The binder covers a largely helical face of the bacterial toxin RelE, where exposed hydrophobic side chains lie among charged ones, along with a neighbouring strand and the N-terminal loop. It is a nanobody of 125 residues, numbered sequentially rather than by an antibody scheme.

Target sequence: MTLWVVNITKTAAKELEKLPKEIREISAQLRIDLKSEGPIPKGWIVKMLKGEQNMYSVRLKREYRLIYQVQQPNIIIIRIAHRKDVYRNVY

Starting binder: EVQLVESGGGLVQPGGSLRLSCAASGVDFSSSPVGWFRQAPGKGREFVATHSAPSFGGRTNYADSVKGRFTISRDNAGNSVYLQMNSLRAEDTAVYYCLFVTAGVSDDGEIYDYWGQGTQVTVSS

Backbone model:
């Protein structure tokens, strides 16, 4: 498998800027793992979202979630927020 | 300005070893994951190895084709990443690129990957 293209929406980029440093660093690790391993990287807790085609949620520690959509070869990060907020307006 | 400069490539016989280096300037890599990718003639760029950011415990990951032969490492005090390649095979022939992924967004609101220029590794008998 070759390189996956990982992008981020403007909304998710704004959210990323506001996150604690540790969570921003963990999200960078996820992005390199998505590039190298694709949409289901080893060592991450990944869940497919009910009712949405090709939408996935990844756990960033206990409190944060990252949401991405997959359309090979593209992976698009659309949300990164505290778990209580991250599912608002996803649907 | 961010610059990544790869070195250490060359011609080597099967079973030989090479050590690749990637030196970075213009940005602090201490909080970023880094990796090595390669591109053989006529093929797409493929994953070789990654080394995690410090907050992820310094974890490494390898493509199955290189496990046990290649070792990624990074300089704790500097902005350098290395790839030690042992037991080289003809199928390892490729241009090797280092990659560094930032934890934040750029001033224009986008996330950019930073790639080196590439260094050629040729394994031939």
């Amino acid at each position: 498998m070759t390189l996956w293209v990982v992008n981020i929406t403007k909304t998710a980029a704004k959210e990323l800027e506001k996150l604690p440093k540790e969570i921003r660093e963990i999200s960078a690790q996820l992005r390199i793992d998505l590039k190298s391993e694709g949409p289901i990287p080893k060592g991450w807790i990944v869940k497919m979202l009910k009712g949405e085609q090709n939408m996935y949620s990844v756990r960033l520690k206990r409190e944060y979630r990252l949401i991405y959509q997959v359309q090979q070869p593209n992976i698009i990060i659309i949300r990164i927020a505290h778990r209580k907020d991250v599912y608002r307006n996803v649907y | 300005e961010v610059q990544l400069v790869e070195s250490g490539g060359g011609l080597v016989q099967p079973g030989g070893s090479l050590r690749l280096s990637c030196a970075a300037s213009g940005v602090d890599f201490s909080s970023s994951p880094v990796g090595w990718f390669r591109q053989a003639p006529g093929k797409g760029r493929e994953f070789v190895a990654t080394h995690s950011a410090p907050s992820f415990g310094g974890r490494t990951n390898y493509a199955d084709s290189v496990k046990g032969r290649f070792t990624i490492s990074r300089d704790n005090a500097g902005n350098s990443v290395y790839l030690q390649m042992n037991s080289l095979r003809a199928e390892d022939t490729a241009v090797y690129y280092c990659l560094f992924v930032t934890a934040g967004v750029s001033d224009d609101g986008e996330i950019y990957d930073y790639w080196g220029q590439g260094t050629q590794v040729t394994v031939s008998s």

All structures and binding outcomes here are computed predictions, with no measurements behind them. Each design adds changes to the template, meaning the best design so far, and is compared with it.

At the start, the binder's CDR1 and CDR2 meet the target helix carrying Glu25, Gln29 and Ile32. CDR3 crosses that helix and reaches target Ile8, Ala13 and Glu17, while the framework lies against target Leu3 and Ser36.

The bottom line on F56T+R59K+L99V+T102L is poorer predicted binding. In the template, binder Phe56 rests on target Ile26, Gln29 and Trp44, and binder Leu99 on target Ile32 and Lys35. Binder Thr102 hydrogen-bonds to target Arg31 through its backbone, and binder Arg59 has no lasting partner. Smaller side chains at 56 and 99 may cover less hydrophobic surface, but the variant has no reliable pose to inspect.

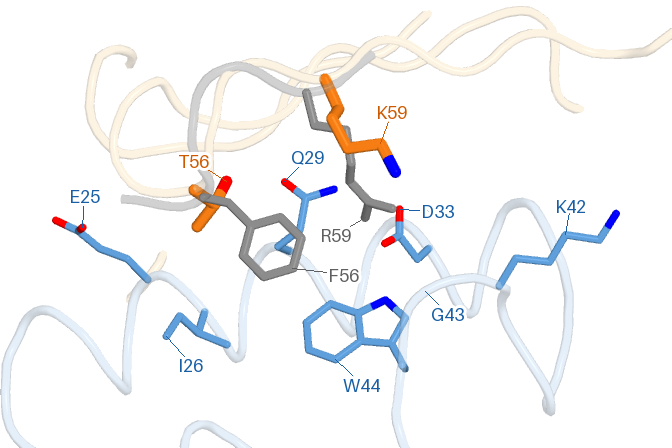
F56T+R59K near target Ile26, Gln29 and Trp44, with old side chains gray, new ones orange and target residues blue. Only one of the repeated predictions is pictured each time, with dashes for its possible hydrogen bonds; a bond that most other predictions lack is treated as absent in the text.

With S52F+I111L+D113Q, the predicted outcome is a large loss of affinity. The model cannot place this binder with confidence. Gln113 lacks the charge for the salt bridge between binder Asp113 and target Lys35. Bulky Phe52 also replaces a serine that just grazes target Gln29, and Leu111 reshapes a side chain lying on target Ile8, Leu16 and Arg31. Any of these could contribute.

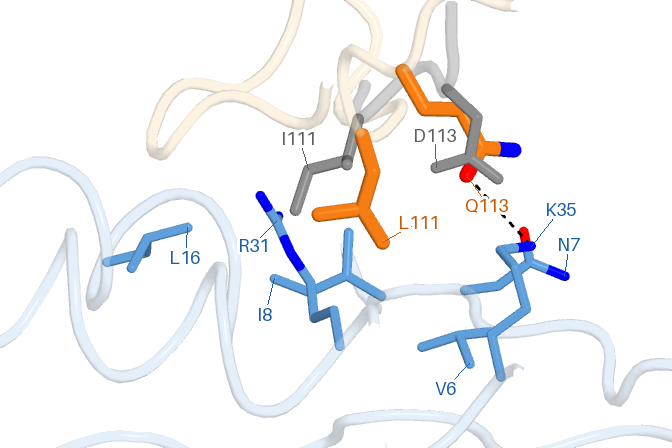
I111L+D113Q with target Ile8, Leu16, Arg31 and Lys35.

For V101A+A103V+I111L+D113A, predicted binding to the target is far lower. Again the acid at binder position 113 is gone and no dependable pose emerges. Alanine also shortens binder Val101, which sits on target Ala28, Arg31 and Ile32, while valine adds bulk where binder Ala103 meets target Arg24 and Glu25.

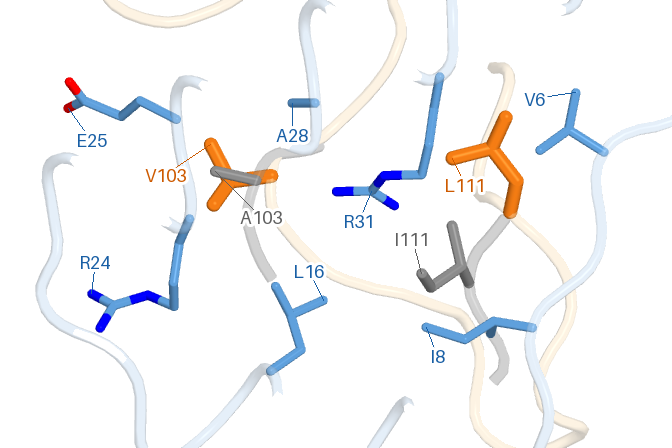
I111L+A103V with target Leu16, Arg24, Glu25 and Arg31.

Binding after G35Q+R59K+D113H is predicted to be much weaker. Binder Gly35 lies just within reach of target Ile32, so there may be little room for glutamine. Histidine, mostly neutral, is a poor substitute for an acid facing target Lys35. Both explanations are inferences, since the pose is uncertain.

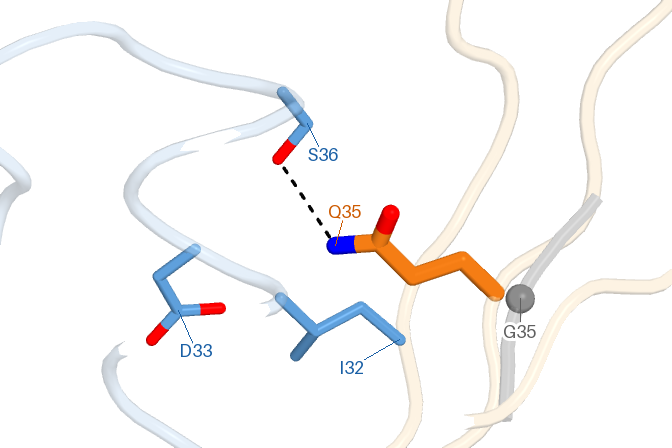
G35Q with target Ile32, Asp33 and Ser36.

Against the template, S31K+P33Q+L99Y is expected to be far weaker. Binder Ser31 hydrogen-bonds to target Glu25, and binder Pro33 fits against target Ala28, Gln29 and Ile32. All the replacements are larger and may crowd this helix, even though lysine complements glutamate in charge. No trustworthy pose is available to confirm that.

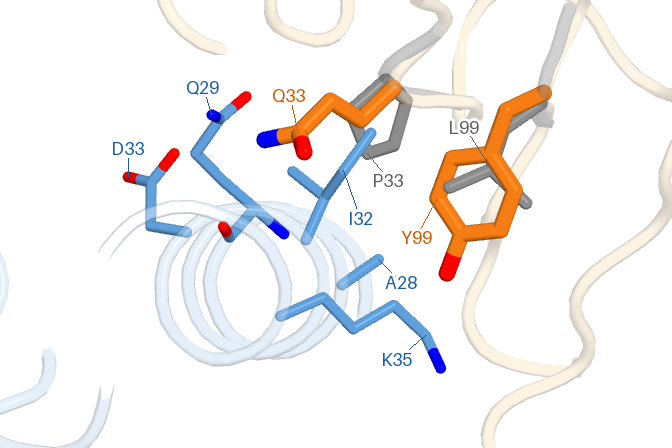
P33Q+L99Y laid onto the template's pose, with target Ala28, Gln29, Ile32 and Lys35.

S31N+P33W+A103D comes down to much poorer predicted binding. Here too the binder finds no convincing position. Tryptophan is far bigger than the proline it replaces, and binder Asp103 would put a negative charge beside target Glu25. Crowding and repulsion are both plausible.

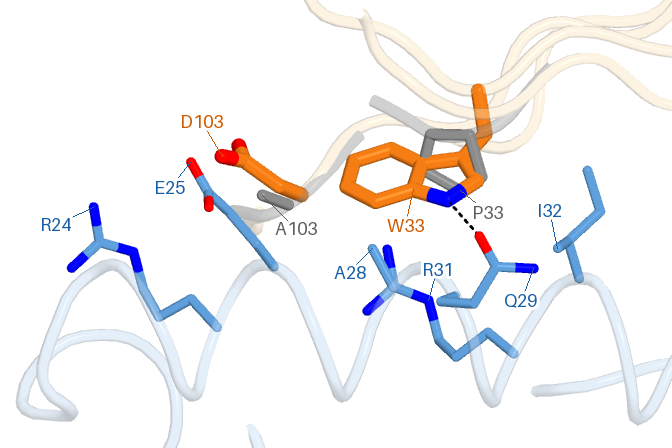
P33W+A103D with target Arg24, Glu25, Gln29 and Ile32.

With T102W+D113E, the prediction is essentially no change in affinity. Binder Trp102 keeps the backbone hydrogen bond to target Arg31, which needs no particular side chain. Binder Glu113 keeps the salt bridge to target Lys35, though packing on that lysine lapses, as does binder Val101's contact with target Arg31. Set beside the earlier replacements at 113, this suggests that the negative charge matters more than side-chain length. The starting binder remains the template.

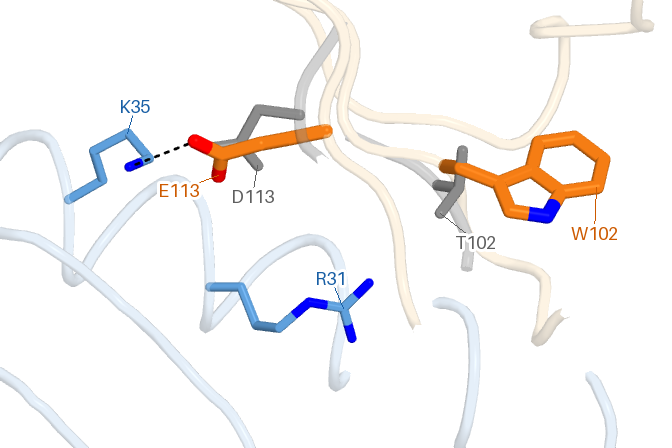
T102W+D113E with target Arg31 and Lys35.

For F56L+G104V+V105D+E110Y, modelled binding is lower. Binder Leu56 touches target Glu25 and Ile26 but gives up Gln29 and Trp44. Binder Val104 gains packing on target Leu16, Glu17 and Arg24, while binder Asp105 loses valine's hold on target Ala13 and Glu17. Binder Tyr110, like the glutamate before it, finds no partner. The new packing apparently fails to offset the losses.

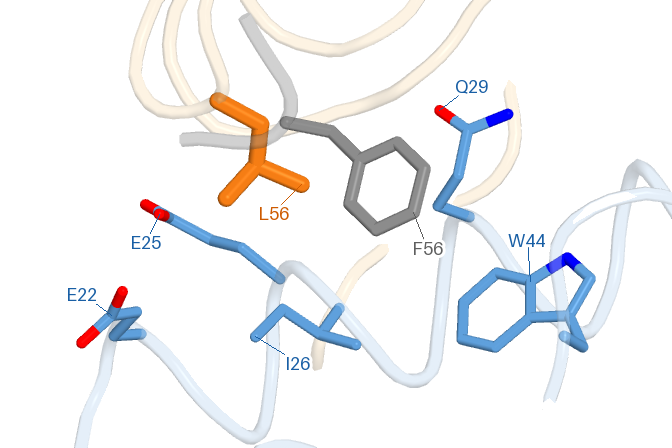
F56L with target Glu25, Ile26, Gln29 and Trp44.

Predicted binding after S52Q+D113R is far weaker. Binder Arg113 would face target Lys35 with a like charge, turning attraction into repulsion. That fits the other results at this position, but the pose is unresolved, and the longer glutamine near target Gln29 may share the blame.

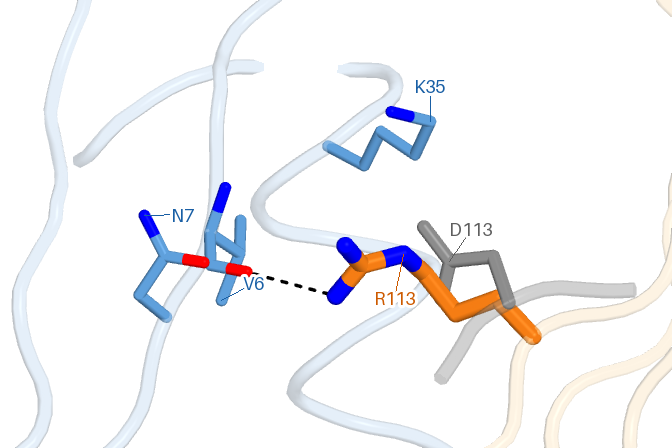
D113R with target Val6, Asn7 and Lys35.

Compared with the template, F56G+G104S+V105L+I111L is predicted to be roughly equivalent. Binder Gly56 abandons the phenylalanine's contacts, and binder Ser104 only brushes target Arg24. Binder Leu105 adds target Leu16 to valine's contacts, while binder Leu111 lets go of it. The backbone bond between binder Arg45 and target Leu3 also disappears. Phe56 thus seems dispensable in this combination, and I111L alone is unlikely to explain the earlier large losses.

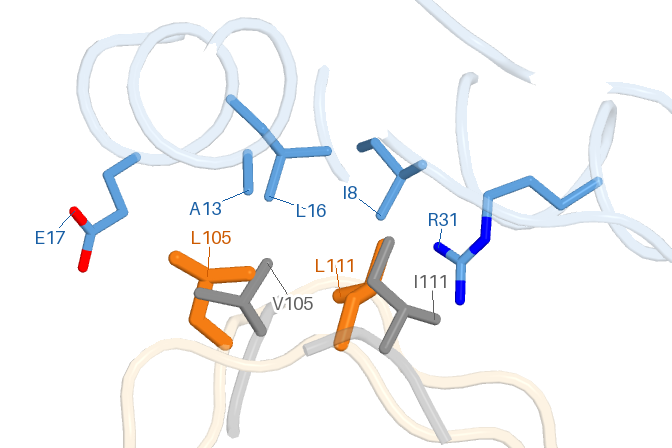
V105L+I111L with target Ile8, Ala13, Leu16 and Glu17.

The bottom line on S32A+S106G is that predicted binding is about unaffected. Neither binder position makes a stable contact with the target before or after, which fits the result. The template stays as it is.

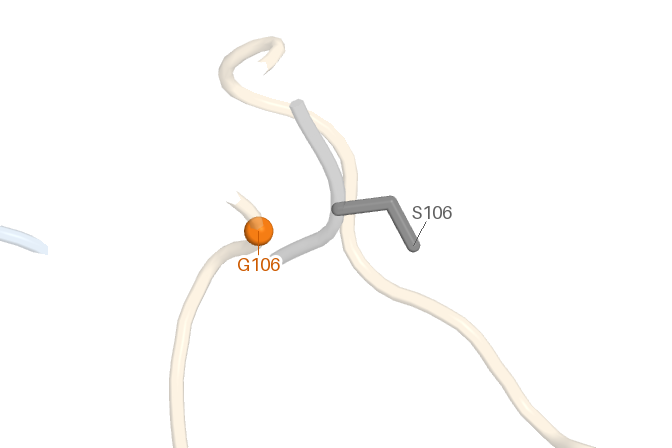
S106G, with no target residue close enough to draw.

With T50H+F56H, the predicted outcome is a loss of affinity. Binder His50 retains threonine's packing on target Ile32 and adds a hydrogen bond to target Asp33. Binder His56 keeps target Gln29 but loses Ile26 and Trp44. A polar ring may suit that hydrophobic patch poorly, but glycine is tolerated there in another combination, so lost packing alone is an incomplete explanation.

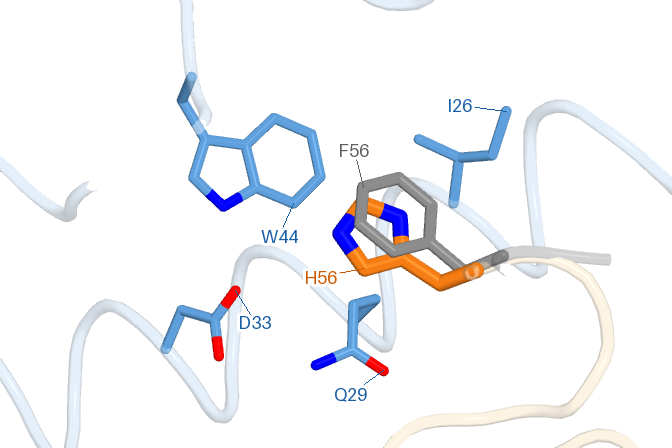
F56H with target Ile26, Gln29 and Trp44.

For V105D+S106G+E110Y, predicted binding is higher, and this design becomes the template. Binder Tyr110, previously an unengaged glutamate, lies on target Ala13 and Glu17, where binder Asp105 now makes only slight contact. The backbones of binder Gly106 and Gly104 hydrogen-bond to target Glu17 and Arg24, respectively. Binder Tyr112 settles on target Ile8 and Ala13, while binder Ile111 leaves Ile8 and binder Ser55 loses its bond to target Glu25.

Each of these changes appears earlier in a design that brings no predicted gain, so context seems to matter. Glycine's flexibility may let CDR3 rearrange and bring both tyrosines onto the target.

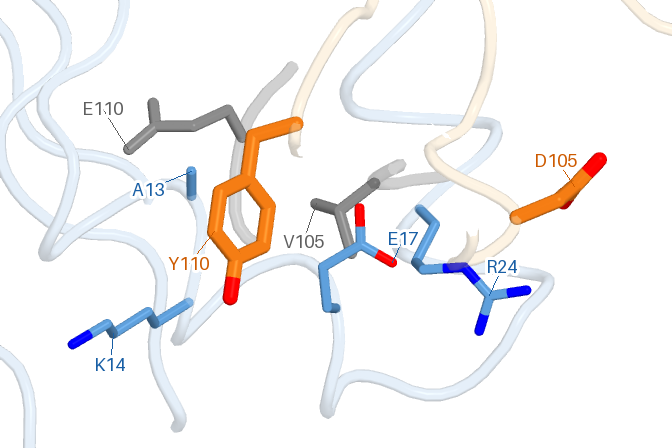
V105D+E110Y near target Ala13, Lys14 and Glu17, with the old binder laid onto the new pose.

Binding after G104S+D108S is predicted to be stronger, and both changes carry forward. The contacts do not explain why. Binder Ser104 trades glycine's backbone bond to target Arg24 for faint contact with Glu17 and Arg24, and binder position 108 stays off the target. Target Glu17 also loses its bond to binder Gly106 and now lies near the like charge of binder Asp105.

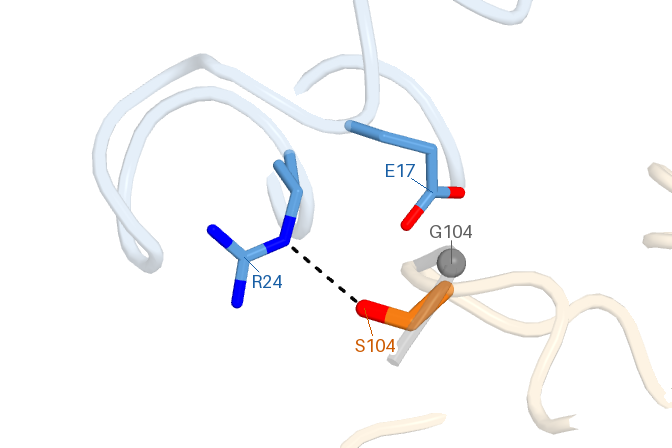
G104S with target Glu17 and Arg24.

Against the template, G35W+T50Q+A103D+D105N is expected to be much weaker. Asparagine would relieve the charge conflict at binder position 105, whose backbone bonds to target Glu17 in the template. However, binder Trp35 and Gln50 add bulk around target Ile32, and binder Asp103 again brings an acid toward target Glu25. Without a credible pose, the causes cannot be separated.

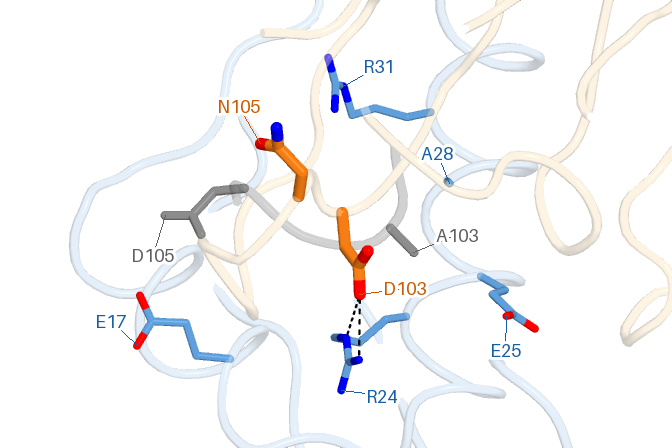
A103D+D105N with target Glu17, Arg24 and Glu25.

V34A+A53S+G58Y+D107G comes down to improved predicted binding, making this the new template. Binder Ala34 skims target Ile32 as valine does, binder Ser53 loses alanine's backbone bond to target Gln29, and binder positions 58 and 107 remain unengaged. These contacts offer no explanation, so the benefit may be indirect, perhaps through loop shape or reduced negative charge in CDR3.

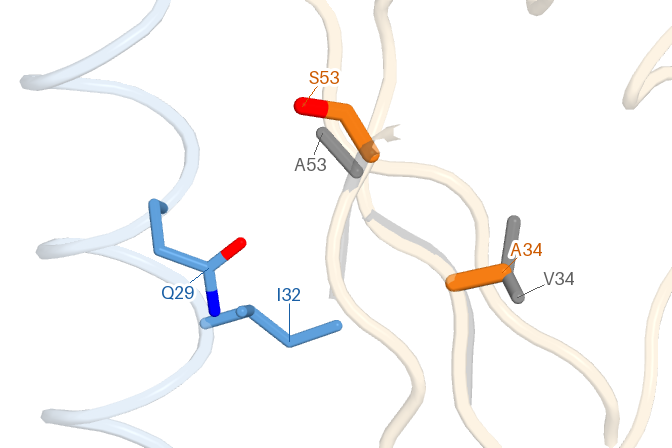
A53S+V34A with target Gln29 and Ile32.

With S104D+Y110W, the predicted outcome is a large loss of affinity. In the template, binder Ser104 hydrogen-bonds to target Glu17. Aspartate, possibly repelled, loses that contact, and binder Asp105's backbone bond to Glu17 goes too. Binder Trp110 keeps tyrosine's contacts with target Lys10 and Ala13 but swaps Lys14 for Ile8.

Elsewhere, binder Ile111 gains packing on target Leu16 and Arg31, and binder Asp113 gains a salt bridge to Arg31. Binder Leu99 and Ala103 lose target Lys35 and Glu25, respectively. The loop seems to shift unfavorably, and either change could be responsible.

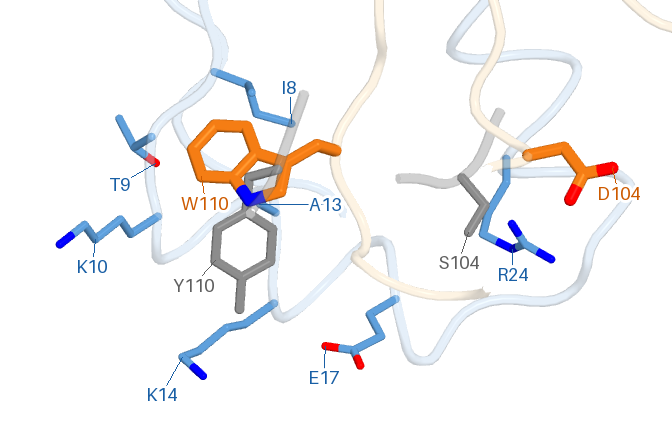
Y110W+S104D with target Ile8, Lys10, Ala13, Lys14 and Glu17.

The best design overall carries V34A+A53S+G58Y+G104S+V105D+S106G+D107G+D108S+E110Y. It is predicted to bind far better than the starting binder, and its interface is modelled with confidence.

Final binder: EVQLVESGGGLVQPGGSLRLSCAASGVDFSSSPAGWFRQAPGKGREFVATHSSPSFGYRTNYADSVKGRFTISRDNAGNSVYLQMNSLRAEDTAVYYCLFVTASDGGSGYIYDYWGQGTQVTVSS

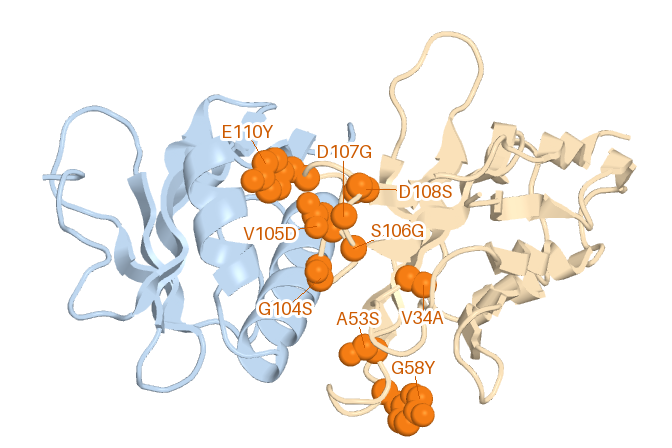
The final complex, with the target pale blue, the binder pale orange and side chains that differ from the start as orange spheres.

The predictions favor compact, nonpolar side chains against the target helix from Arg24 to Lys35, supplied by binder Pro33, Leu99, Val101 and Ala103. They also favor an acid at binder position 113 facing target Lys35, and hydrogen-bonding serines at 31 and 104 for target Glu25 and Glu17. Binder Tyr110 and Tyr112 provide aromatic cover from target Ile8 to Leu16, beside a CDR3 tip rich in glycine and serine. Binder Phe56 remains on target Ile26, and framework Phe37, Arg45 and Trp115 hold target Leu3.

The predictions argue against removing or reversing the charge at binder position 113, adding bulk at 33, 35 or 52, and placing acids at 103 or 104, near the target's glutamates. Since every design combines several changes, these preferences are inferred from groups and are not established for any one residue alone.